# Exploring substitutions in a nanobody against UreE

The target is the urease accessory protein UreE from *Deinococcus roseus*.

Target sequence: MSTRLSGLKRSLLPQSAAEPVQTGPAAGLIRIDRLPEQTLQTLQTLQVVSLPMTCLDRHRVRRRLHTPDGLELGLALPTGTVLHPGMLLHLTPEKAYPIEAAPEEVLCIFPSSMEEALKVAHAIGNLHRDVQINGMQLCILHEPTMELALNRLGVHFERSTRAFLGKPAWEH

Starting nanobody, numbered sequentially: DVQLVESGGGLVQPGGSLRLSCAASESIFRYYPMAWYRQGPGEQRELVAVIYSDGRTLYADSVKGRFTISRDNAKNMVYLLMSNLRPEDTAVYYCNRVGYTPWGQGTQVTVSS

The predicted pose of the binder on its target:
Amino acid sequence: MSTRLSGLKRSLLPQSAAEPVQTGPAAGLIRIDRLPEQTLQTLQTLQVVSLPMTCLDRHRVRRRLHTPDGLELGLALPTGTVLHPGMLLHLTPEKAYPIEAAPEEVLCIFPSSMEEALKVAHAIGNLHRDVQINGMQLCILHEPTMELALNRLGVHFERSTRAFLGKPAWEH
Amino acid sequence: DVQLVESGGGLVQPGGSLRLSCAASESIFRYYPMAWYRQGPGEQRELVAVIYSDGRTLYADSVKGRFTISRDNAKNMVYLLMSNLRPEDTAVYYCNRVGYTPWGQGTQVTVSS
């Protein structure tokens, strides 16, 4: 009476090795040219497969992407579409694919006065960078040129890794 | 590392009212659809109400007209005002971002005479 012999016998059978699983990119590509409607029934009954996207990723709406569970999506949304966290990108009978804001490198800025905050916001606007504003705190995407600009302004800032939900100046 | 904390549950008589609160420790949650779920004894967790960042709401049929979901983004809070409570509303209530898997401890609501 040995269950080990049964397991070993099955693990050595060539059947599993003789039938390769093949997937072709064209056969698996799912075109996304319209976002699905969200309903409470949809949200209740489906397994959720989150799609992490940086701020830049959420603007790239004409590209391929791979889901964590192995789908290949071909985004073909209208140019100028901006994806937001929480939007459903794709829906199947079993799964929902919402967008999640992926953590990314940011500079979090802590002005010491309203005058300093206004100077910083003006400088960021002049450089055409998206900004996330919460009270007097400002956050921007990290890049070396922005660090140099903040150092020239003399404002306190810290590097951080977090979701960035910044907006261009005209959306504030 | 707790992201969402539910509170405001308790024991209440049928027909009573209760307001549940959900405190988010991070301001990122104000940009997502937020929801209340509940799980009764021996039951699966069910979605009760959803509020989107633009204020649009969805409700389960079993609670329409009795429950109101709301949010205060300045305080990073989500609320569930429950009115005209019934014994079948007895459950642990959970707040979460829609589709997010990690759950908090929830807050117990018990409706009994």

All structures and outcomes here are predictions from modelling, and none has been checked by experiment.

## 1. S27N+I28W+Y31R

In the binder's CDR1, Ser27 grazes target Asn134, Ile28 rests on target Ala163 and Leu165, and Tyr31 also meets Leu165. The mutant is computed to be unfavorable relative to the starting design, which remains the running best. No reliable binding pose emerges, so the responsible substitution cannot be identified.

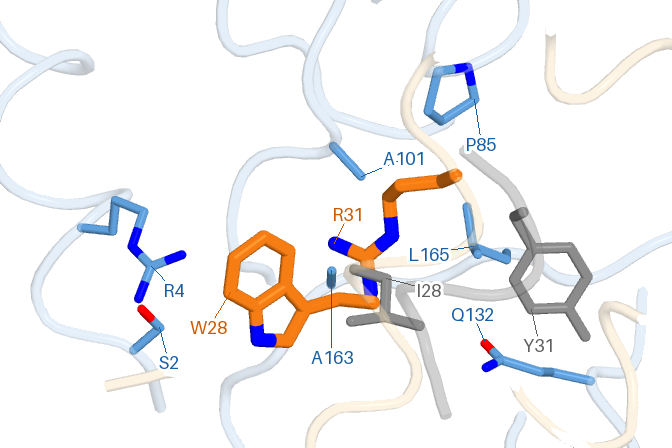
Y31R and I28W near target Pro85, Ala163 and Leu165, with old side chains gray, new ones orange and target residues blue. Only one of the repeated predictions is pictured each time, with dashes for its possible hydrogen bonds; only those that persist from model to model count as bonds in the text.

## 2. G99F

Binder Gly99, in CDR3, has no side chain and only brushes target Val48. Phenylalanine here is computed to be strongly favorable, and G99F becomes the running best. The new ring lies against target Leu43, Val48, Leu88, Ala96 and Pro98. Burying this hydrophobic patch, which glycine leaves largely uncovered, probably explains the gain.

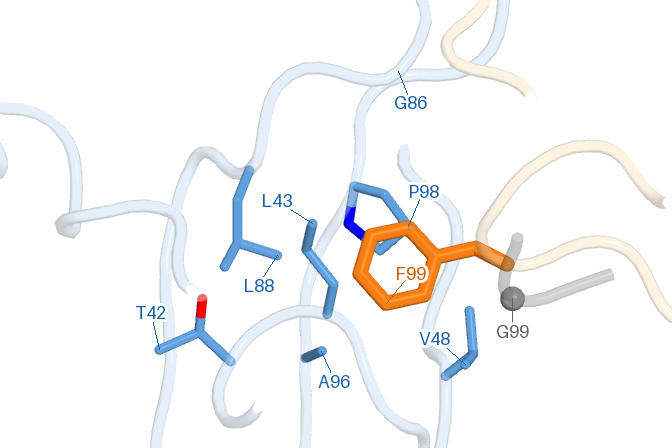
G99F with target Leu43, Val48, Leu88, Ala96 and Pro98.

## 3. S27T+P33I+F99W

Binder Ser27 lightly touches target Asn134, binder Pro33 sits on target Gly86, and binder Phe99 covers the hydrophobic patch. Together the substitutions are computed to be highly unfavorable.

On the binder, Thr27 packs against target Asn134 and Trp99 keeps the ring's partners, but Ile33 only skims target Gln38, Leu43 and Gly86. Binder Arg30 loses a hydrogen bond to target Asn134 and approaches the like-charged target Lys167, while binder Tyr32 loses its bond to the target's Ala101 backbone. A disturbed CDR1 is a plausible cause, though no substitution is isolated.

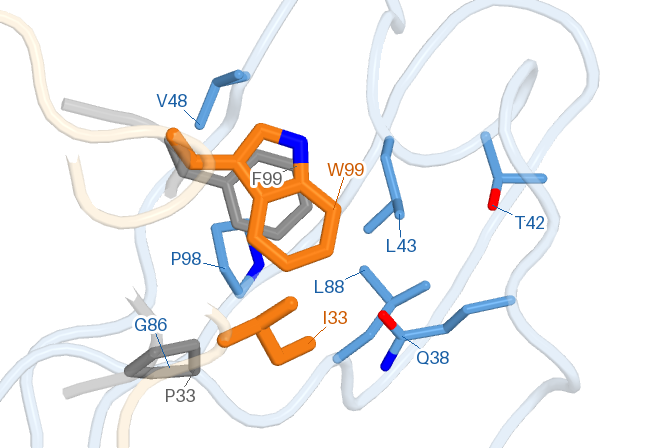
F99W and P33I with target Gln38, Leu43, Val48, Gly86 and Leu88.

## 4. I28L+Y32M+L58N

Binder Ile28 contacts target Leu165, and binder Tyr32 rests on target Pro85 and Gly86 while hydrogen-bonding to the Ala101 backbone. In CDR2, binder Leu58 lies against target Thr39 and Leu40. This combination is computed to be very unfavorable, and it yields no dependable pose. Removing an aromatic ring and a hydrophobic contact together may cost too much.

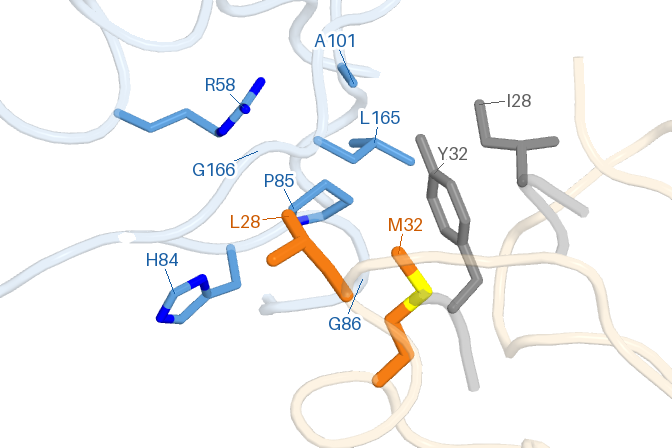
Y32M and I28L near target Pro85, Gly86, Ala101 and Leu165.

## 5. S27V

Binder Ser27 makes only glancing contact with target Asn134. Valine is computed to be neutral and is not kept. It packs more fully against that asparagine, but a nonpolar group probably gains little from a polar partner.

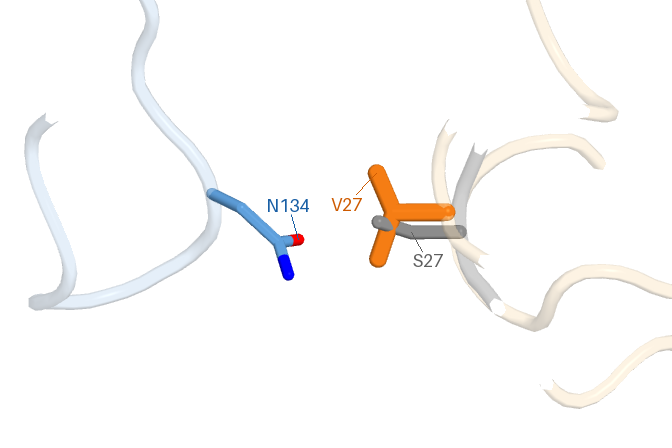
S27V beside target Asn134.

## 6. E26Q+R30E+Y31G

In CDR1, binder Glu26 has no lasting contact, binder Arg30 hydrogen-bonds to target Asn134, and binder Tyr31 leans on target Leu165. The trio is computed to be favorable and joins G99F in the running best.

Binder Glu30 now hydrogen-bonds to target Gln132 and packs against Leu165, which binder Ile28 releases. Binder Gln26 grazes target Arg162, and binder Gly31 brushes target Pro85 and Leu165. Glycine's flexibility may let the loop settle, and glutamate may suit a region near target Lys167 better than arginine, but the credit belongs to the set.

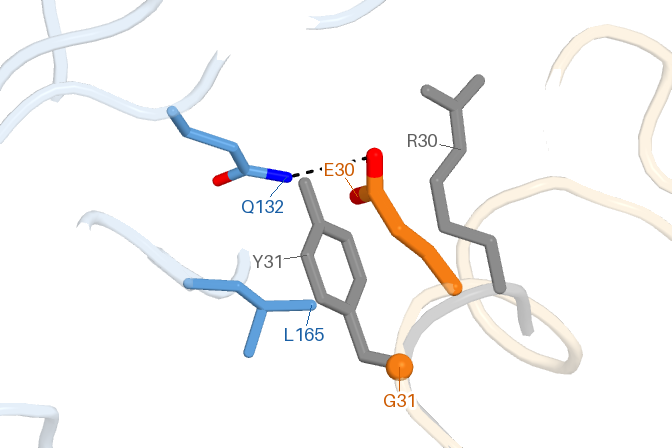
R30E and Y31G with target Gln132 and Leu165, the old binder overlaid on the new pose.

## 7. S53D+Y59H+T101D

Binder Ser53 (CDR2) and Thr101 (CDR3) have no persistent partners, and binder Tyr59 (CDR2) just reaches target Leu40. The computed effect is neutral, leaving the running best unchanged. Binder Phe99 adds a contact with target Thr45, but neither aspartate engages the target and the histidine still only grazes Leu40. These positions seem too peripheral to matter much.

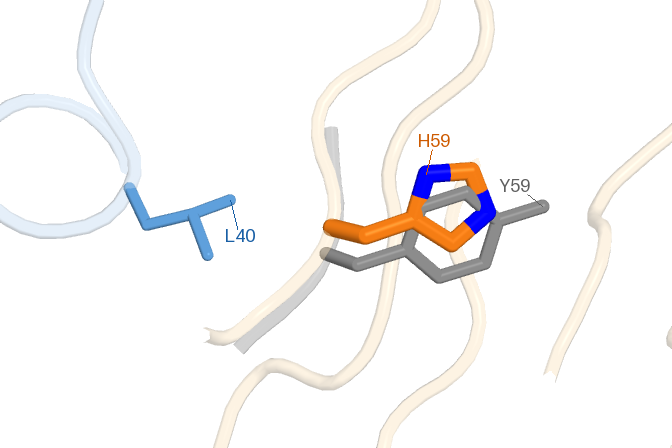
Y59H beside target Leu40.

## 8. Y32H

Binder Tyr32 spans target Pro85 and Gly86 and bonds to the Ala101 backbone. Histidine in its place is computed to be unfavorable. It retains only the Pro85 contact, probably because the smaller ring lacks tyrosine's reach.

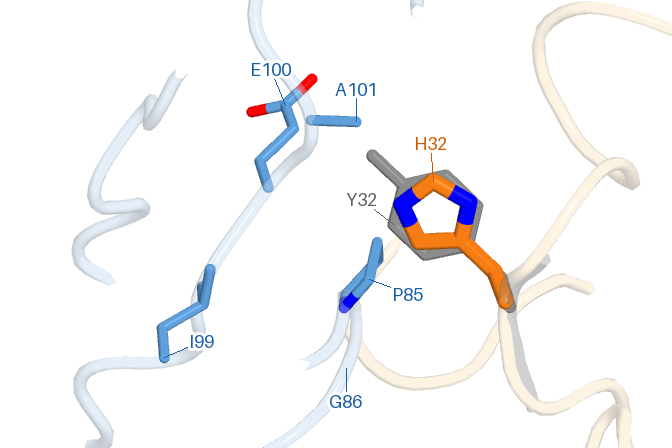
Y32H with target Pro85, Gly86 and Ala101.

## 9. E30P+P33Y+Y52N

Binder Glu30 engages target Gln132 and Leu165, binder Pro33 meets target Gly86, and binder Tyr52, in CDR2, hydrogen-bonds to target Gln38. Changing all three is computed to be strongly unfavorable.

The pose moves. Binder Tyr33 contacts target Gln38, Gly86 and Met87, but binder Pro30 merely brushes target Lys167 and binder Asn52 finds no partner. Binder Gln26 gains a hydrogen bond to target Arg162, and binder Ser27 engages target Gln132 and Asn134. Meanwhile, binder Tyr32 loses target Gly86 and Ala101, and binder Val98 leaves target Leu43. The new contacts apparently cannot replace the old ones.

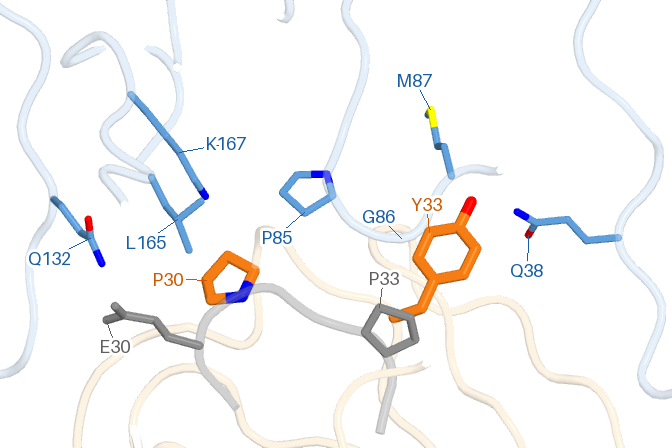
P33Y and E30P with target Gln38, Gly86, Met87, Gln132 and Lys167.

## 10. R97L

Binder Arg97, in CDR3, forms a salt bridge with target Glu100. With leucine there, the mutant is computed to be highly unfavorable.

The leucine makes no stable contact, and the nanobody shifts. Binder Ser27 settles against target Asn134, but binder Glu30, Tyr32 and Val98 lose their packing on target Leu165, Gly86 and Leu43, respectively. The charge pair likely helps hold the whole pose in place.

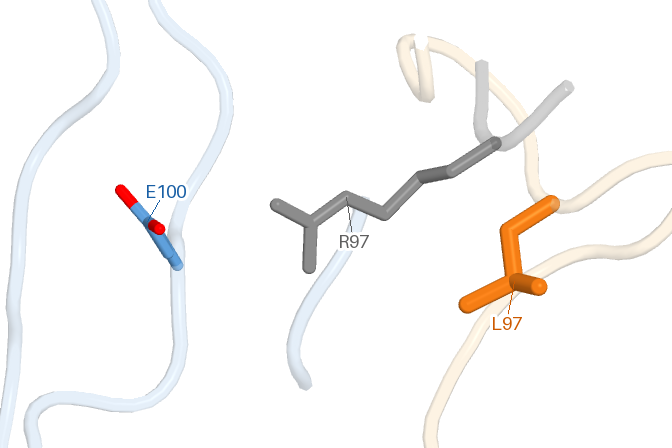
R97L with target Glu100.

## 11. Y59H

Binder Tyr59 sits at the fringe of target Leu40. On its own, histidine is computed to be neutral, so tyrosine stays. The same faint contact persists, suggesting that neither ring contributes much.

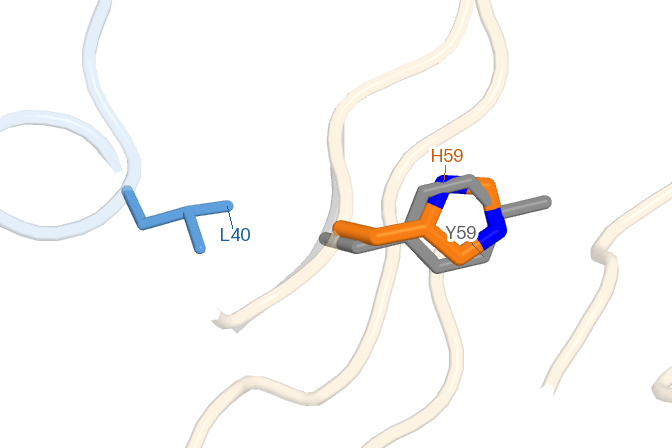
Y59H next to target Leu40.

## 12. G31T

Binder Gly31 lightly touches target Pro85 and Leu165. Adding threonine's branched side chain is computed to be unfavorable.

In a shifted pose, the threonine packs against target His84 and hydrogen-bonds to the Pro85 backbone. Binder Glu30 forms a salt bridge with target Lys167, and binder Tyr100 packs against and bonds to target Glu100. However, binder Glu30 gives up target Gln132 and Leu165, and binder Tyr32 loses its bond to target Ala101. Glycine may permit a loop shape that serves both neighbors better.

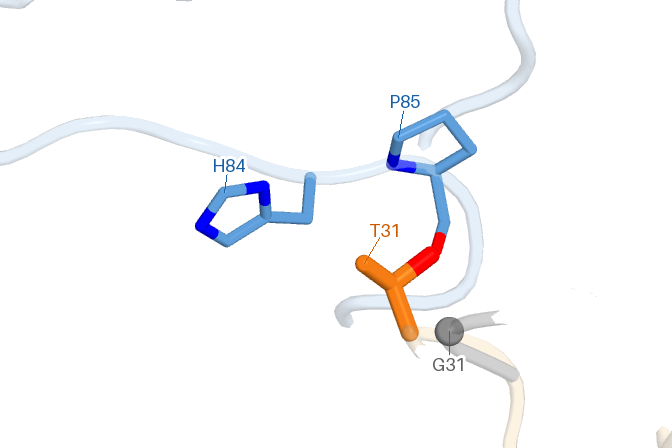
G31T with target His84 and Pro85, the old binder overlaid on the new pose.

## 13. Y32R

Binder Tyr32 contacts target Pro85, Gly86 and the Ala101 backbone. Arginine at this site is computed to be unfavorable. It keeps Pro85 and forms a salt bridge with target Glu100, yet loses Gly86 and Ala101, as histidine does. Tyrosine's fit and backbone hydrogen bond appear to be worth more than another charge pair.

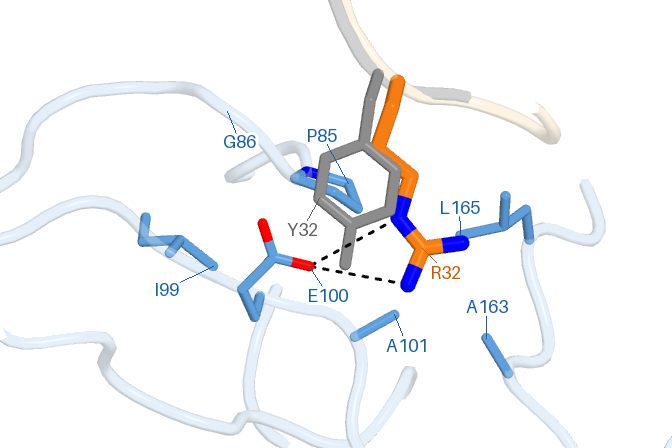
Y32R with target Pro85, Gly86, Glu100 and Ala101.

## 14. S53D

Binder Ser53 has no regular contact with the target. Aspartate is computed to be neutral and is not carried forward. It also finds no partner, so its charge probably has little effect.

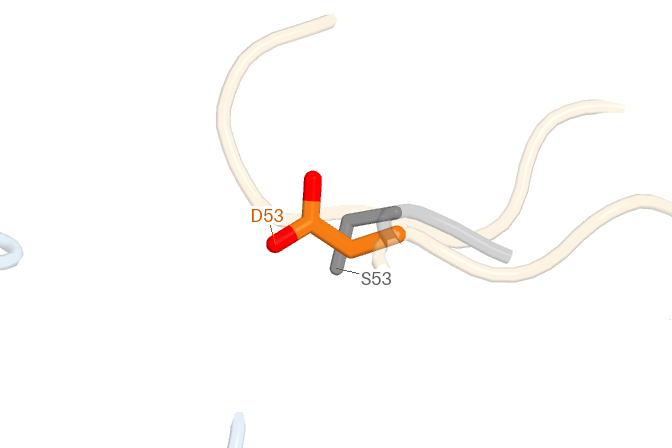
S53D, with no target residue near enough to draw.

## 15. V98F

Binder Val98, in CDR3, rests against target Leu43. Enlarging it to phenylalanine is computed to be very unfavorable.

The ring still meets Leu43, and binder Gln26 and Glu30 gain packing on target Asn134 and Gln132, respectively. But binder Phe99 loses target Leu43, and binder Tyr32 loses target Gly86. The extra bulk likely pushes better-placed side chains away.

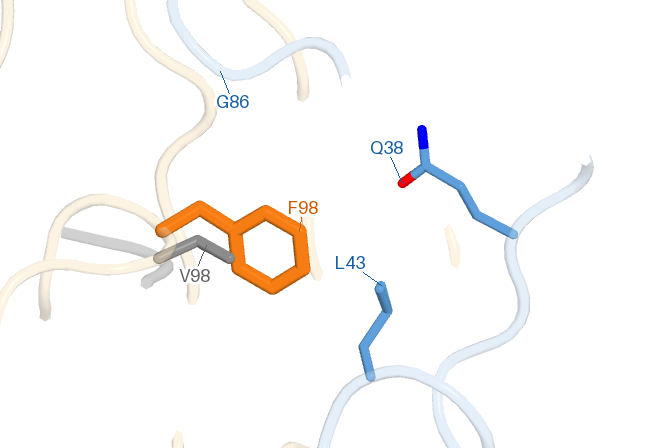
V98F with target Gln38, Leu43 and Gly86.

## What this target wants from a binder

The best design carries E26Q+R30E+Y31G+G99F. It is computed to be strongly favorable relative to the start, with a confidently predicted interface.

Final sequence: DVQLVESGGGLVQPGGSLRLSCAASQSIFEGYPMAWYRQGPGEQRELVAVIYSDGRTLYADSVKGRFTISRDNAKNMVYLLMSNLRPEDTAVYYCNRVFYTPWGQGTQVTVSS

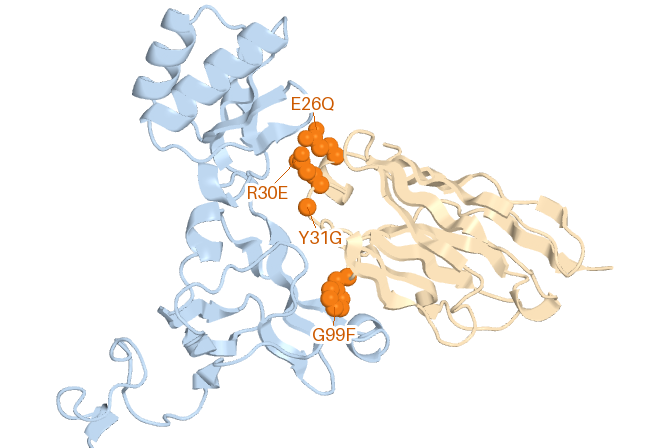
The final complex, with the target pale blue, the binder pale orange and side chains that differ from the start as orange spheres.

In the binder's CDR3, the predictions favor a positive charge at 97 facing target Glu100, a compact hydrophobic residue at 98 against target Leu43, and phenylalanine at 99 covering target Leu43, Val48, Leu88, Ala96 and Pro98.

In CDR1, they favor tyrosine at 32, reaching target Pro85, Gly86 and the Ala101 backbone, and Gln26, Glu30 and Gly31 as a set, with the glutamate engaging target Gln132 and Leu165.

Binder Pro33 on target Gly86, Tyr52 on target Gln38, and Leu58 on target Thr39 and Leu40 also persist, though they are only changed in combinations. The binder's framework Leu47, never varied, packs against target Leu40, Leu43 and Gln44 and bonds to Gln44 through its backbone. Binder positions 27, 53, 59 and 101 appear tolerant but offer no predicted gain.

The predictions argue against removing the binder's charge at 97, adding bulk at 98, placing threonine at 31 or replacing Tyr32. More generally, they disfavor new contacts that come at the expense of these anchors.